Designing a nanobody against ribonuclease VapC

The starting design is a 122-residue nanobody (VHH) that meets ribonuclease VapC, from Pseudomonadota, through CDR2, CDR3 and part of its framework. Every structure and every change in binding described here comes from computation, not experiment.

Target sequence: MTTFLDTNVLVYAQGDGSKAEIARKAILDGGTISVQVLNECASVLRRKFHLEWDAVEAVVEDVCTALGAVRSLDVSTHTEALDLARTHGLNFYDALILASALQAGCEVVLTEDLQAGRRIAGLTIVNPFA

Starting nanobody: EVQLQASGGGFVQPGGSLRLSCAASGATDSIDLMGWFRQAPGKEREFVSAIEWGGGDTHYYADSVKGRFTISRDNSKNTVYLQMNSLRAEDTATYYCAWDDPESRHDWEWYWGQGTQVTVSS

Residues are numbered sequentially along each chain, not by an antibody scheme. The binder's D57, T58, H59 and Y60 lie along the target's Y12 to S18, where a loop links two helices. Framework residues F37 and F47 rest on the target's H50 and F49. In CDR3, R105 and H106 reach an acidic patch around the target's E40, while W108 and W110 meet its K48. Each step alters the parent, meaning the best design so far.

1. What does R105K/H106Y, in CDR3, do to the starting design? It is predicted to strengthen binding, and the result becomes the parent. R105 formed salt bridges with the target's D6, E40 and D94, of which lysine keeps only the one to D94. Y106 preserves the histidine's hydrogen bond to E40 and its packing on E40 and Y93, and also reaches N91. The larger ring may fill this site better, but neither replacement is tested alone.

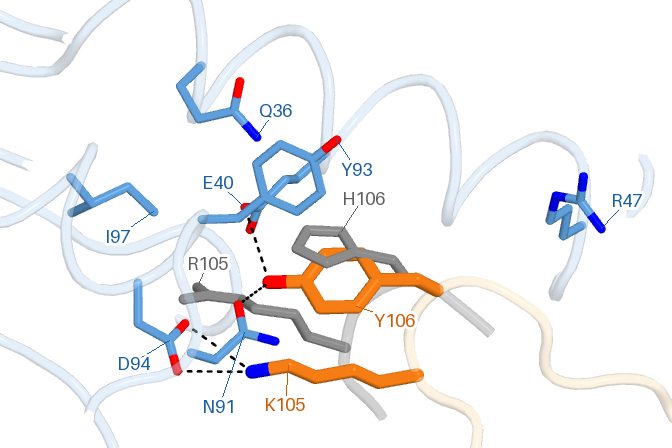
R105K/H106Y near the target's E40, N91, Y93 and D94, with old side chains in gray, new ones in orange and target residues in blue. Throughout, dashed lines are the polar contacts of just the one model drawn; only those that persist from model to model count as bonds in the text.

2. How does W108E, also in CDR3, fare? It is predicted to be neutral, so the parent stays. The tryptophan lay against the target's R47 and K48, whereas glutamate touches only K48, which gains a salt bridge from the binder's D32. Charge attraction at this basic patch may offset the lost ring.

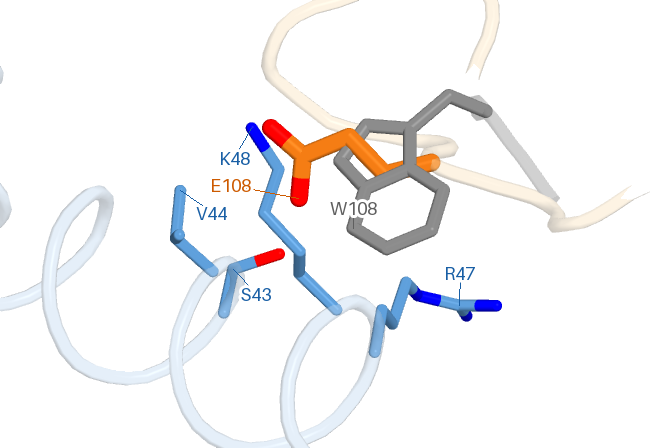
W108E beside the target's V44, R47 and K48.

3. What follows from E52F/Y106F, in CDR2 and CDR3? The variant is predicted to bind much more weakly and is dropped. Its placement on the target is too uncertain to read contacts from. Phenylalanine can reproduce neither E52's salt bridge to the target's K19 nor Y106's hydrogen bond to E40, and either loss could contribute.

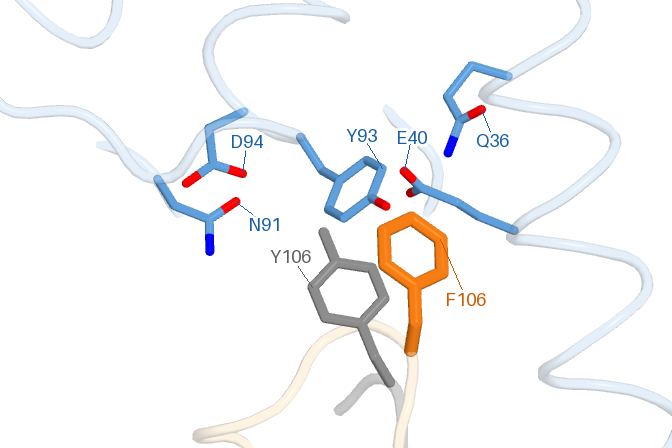
Y106F with the target's E40, N91, Y93 and D94.

4. What about L33A/W108Y, in CDR1 and CDR3? This pair is predicted to be strongly deleterious and is not kept. No reliable binding arrangement emerges. In the parent, both residues lean on the target's K48, and W108 also covers R47. Shrinking both may leave too little surface against these long side chains, though the cost cannot be assigned to either.

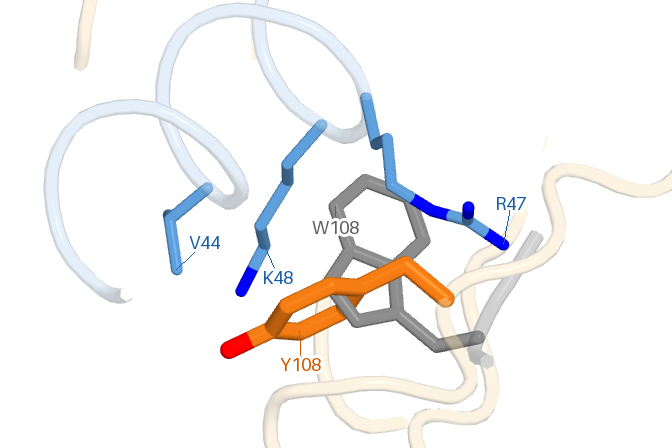
W108Y near the target's V44, R47 and K48.

5. What is the effect of W110Q in CDR3? Binding is predicted to weaken, and the parent stands. W110 packed on the target's K48 and hydrogen-bonded to its backbone, while glutamine makes no lasting contact. W108 takes over that bond, but the binder's L33, K105 and Y106 lose contacts with K48, D94 and Y93, respectively. The large ring may therefore help seat the whole loop.

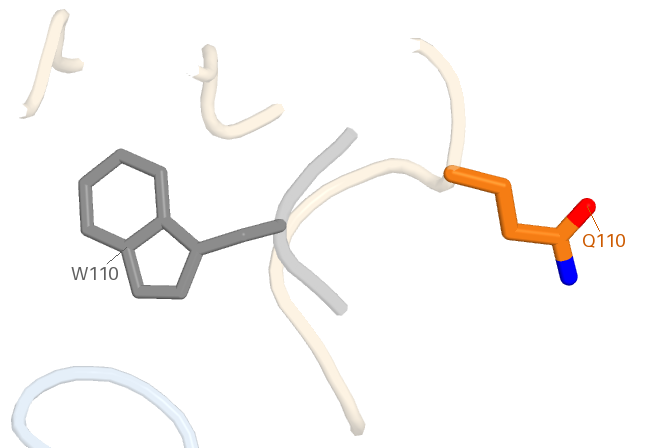
W110Q, with the old binder laid onto the new pose and no target residue near enough to draw.

6. How does T58L, in CDR2, compare with the parent? It is predicted to bind more tightly and is carried forward. Threonine touched the target's Y12, and leucine spans both Y12 and K19. An aromatic ring and a lysine's hydrocarbon stem plausibly suit a longer nonpolar partner. Elsewhere, the binder's F47 gains packing on H50 and W108 on V44, although E52 now sits near the like-charged E112 of the target.

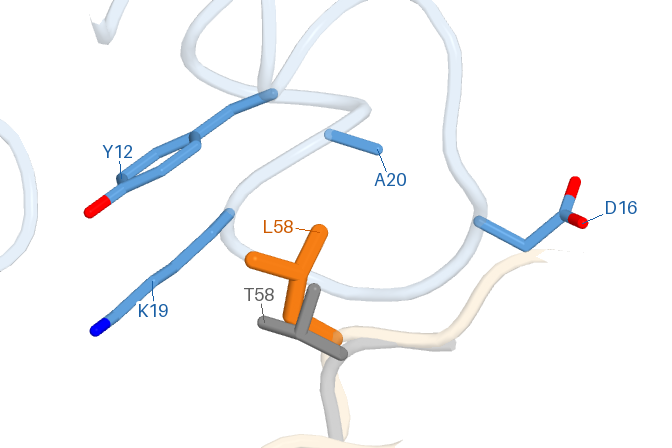
T58L among the target's Y12, D16, K19 and A20.

7. What happens with D57L/Y106D, in CDR2 and CDR3? A large loss of binding is predicted, so the pair is discarded. D57 packed on the target's G17 and S18 and hydrogen-bonded to both the side chain and backbone of S18. Leucine manages only a backbone-to-backbone bond with S18. D106 gives up the tyrosine's packing on Y93 and merely grazes R47. Lost hydrogen bonding and a new negative charge near the acidic patch are both possible causes.

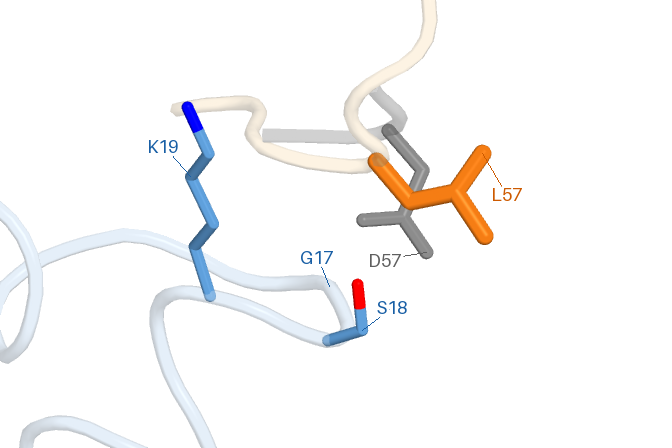
D57L beside the target's G17, S18 and K19.

8. Where does K105V/Y106T leave the design? The change is predicted to be neutral and is not adopted. Valine loses the salt bridge to the target's D94 and finds no steady partner, while threonine only brushes Y93. These losses do not explain the result, which suggests that neither the charge nor the ring is indispensable.

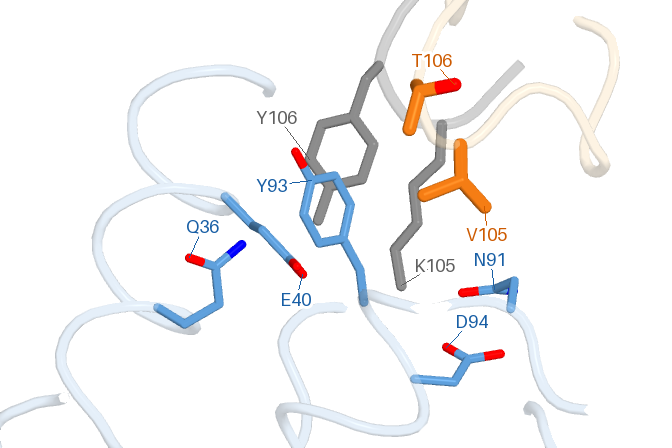
K105V/Y106T near the target's E40, N91, Y93 and D94.

9. What does P102K do in CDR3? It is predicted to be beneficial, giving a new parent. Neither proline nor lysine holds a steady contact with the target. However, the binder's K105 gains salt bridges to D6 and D113, and Y106 gains a hydrogen bond to D94. The effect is probably indirect: removing proline's backbone constraint may let the loop settle into the acidic patch, and the added positive charge may help.

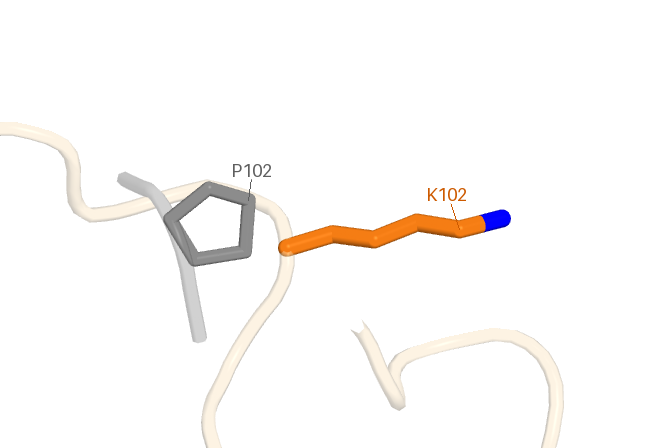
P102K, with no target residue close enough to be shown.

10. How does L58E, in CDR2, turn out? It is predicted to weaken binding greatly, and leucine stays. Glutamate still packs on the target's Y12 and K19, adds G17, and hydrogen-bonds to the backbone of S18, K19 and A20. Meanwhile, the binder's E52 loses its packing on K19, L33 moves from F49 to K48, and Y106 loses its bond to E40. The new bonds may not repay the cost of partly burying a charge and disturbing other contacts.

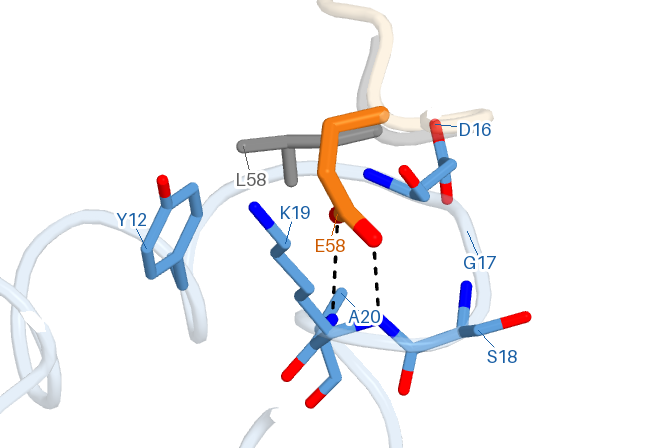
L58E with the target's Y12 and G17 through A20.

11. What comes of D57S in CDR2? The variant is predicted to bind more weakly and is set aside. Serine keeps the hydrogen bonds to the target's S18 and adds backbone pairing with S18 and K19. It loses the aspartate's packing on G17 and S18, and the binder's K105 and Y106 let go of D6 and E40. S18 begins a helix, where exposed backbone NH groups favor a negative charge, so a neutral hydroxyl may be an incomplete substitute.

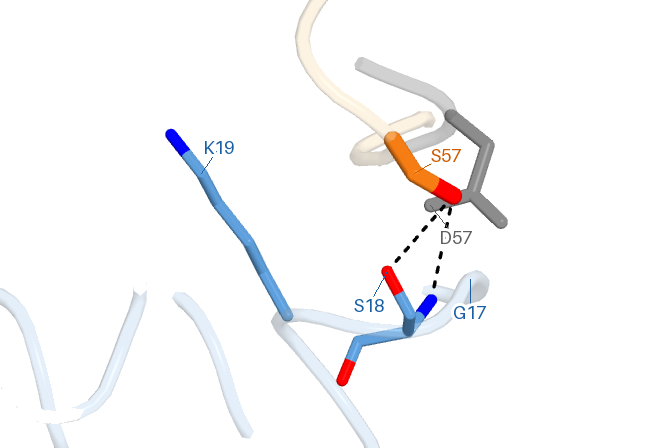
D57S next to the target's G17, S18 and K19.

12. How does E52Q/H59N, in CDR2, perform? It is predicted to be deleterious, leaving the parent in place. Q52 avoids the like-charge approach to the target's E112, but trades the K19 salt bridge for hydrogen bonds to Y12 and K19. N59 retains the histidine's backbone bond and packing with D16. Elsewhere, the binder's Y60 gains a bond to the backbone of V11, and K105 loses D6. The missing K19 salt bridge is a plausible cause, though it is not isolated.

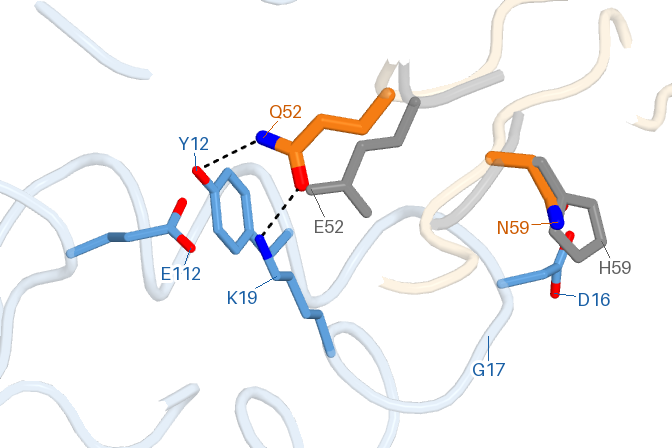
E52Q/H59N near the target's Y12, D16, K19 and E112.

13. What is the outcome of D57A? Predicted binding falls sharply, and the replacement is rejected. Alanine loses the aspartate's hydrogen bonds to the target's S18 and makes only glancing contact with D16, G17 and S18. The binder's L33 and K105 also lose F49 and D6. The drop is larger than with serine, which suggests that side-chain hydrogen bonding matters here.

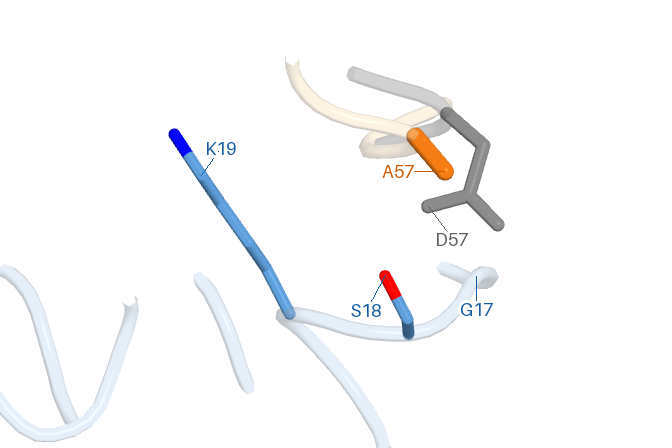
D57A alongside the target's G17, S18 and K19.

14. What happens when D57V/L58E changes neighboring CDR2 residues? Much weaker binding is predicted, so the parent remains. The complex cannot be modelled with confidence. Valine has no polar group to offer the target's S18, and glutamate replaces the leucine that lay on Y12 and K19. L58E was costly alone, so the share due to valine is unknown.

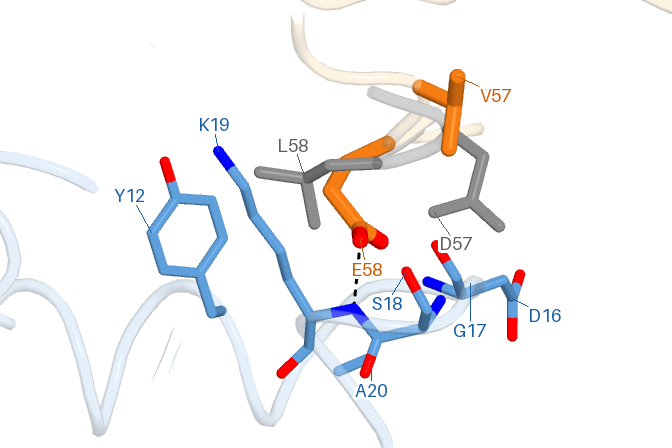
D57V/L58E with the target's Y12, G17, S18 and K19.

15. How does D57P/K105R, in CDR2 and CDR3, fare? It is predicted to be strongly deleterious and is not retained. Proline packs on the target's S18 and keeps a backbone link to it, but lacks the aspartate's side-chain hydrogen bonds. Arginine bridges to D6, E40 and D94 in place of lysine's D6, D94 and D113, and the binder's Y106 loses its bond to D94. The other results at position 57 make proline the likelier cause, without proving it.

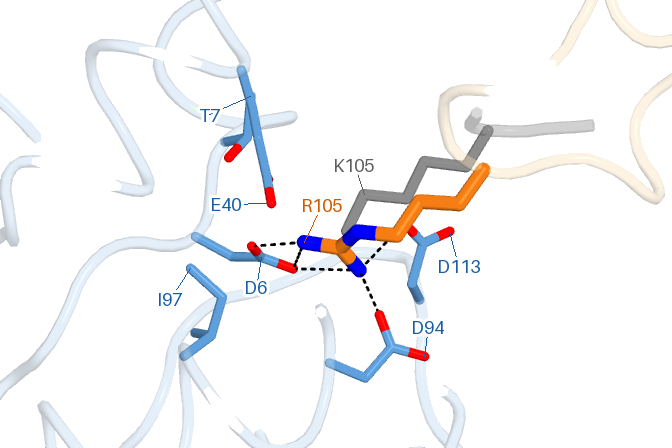
K105R among the target's D6, E40, D94 and D113.

The best design overall comes from step 9 and carries T58L/P102K/R105K/H106Y. It is predicted to bind far more tightly than the starting design, with a confidently modelled interface.

Final nanobody: EVQLQASGGGFVQPGGSLRLSCAASGATDSIDLMGWFRQAPGKEREFVSAIEWGGGDLHYYADSVKGRFTISRDNSKNTVYLQMNSLRAEDTATYYCAWDDKESKYDWEWYWGQGTQVTVSS

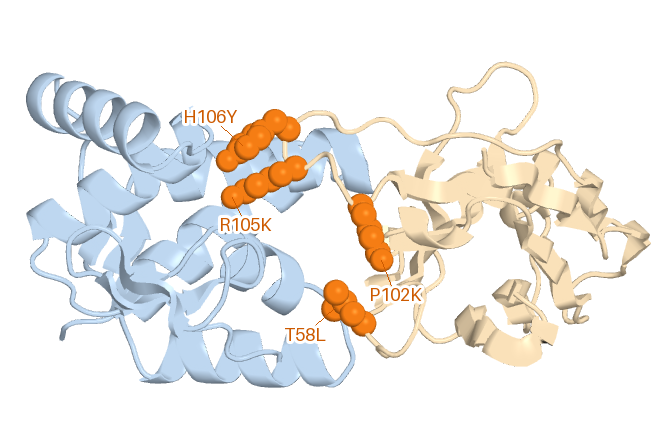
The whole final complex, with the target in pale blue, the binder in pale orange and side chains that differ from the start as orange spheres.

Against this target, the predictions favor a closely fitted CDR2: aspartate at 57 to hydrogen-bond with the target's S18, nonpolar leucine at 58 against Y12 and K19 and, less certainly, glutamate at 52 to pair with K19. The binder's H59 and Y60 follow the adjoining loop, while L33, F37 and F47 cover the target's F49 and H50.

In CDR3, they favor tryptophan at 110 against the target's K48 and lysine over proline at 102. K105 and Y106 suit the acidic patch, although smaller residues there are tolerated as a pair, and position 108 accepts either tryptophan or glutamate. The changes to avoid are replacing D57, especially with a nonpolar residue, putting a negative charge at 58, giving up the ring at 110, and shrinking L33 and W108 together.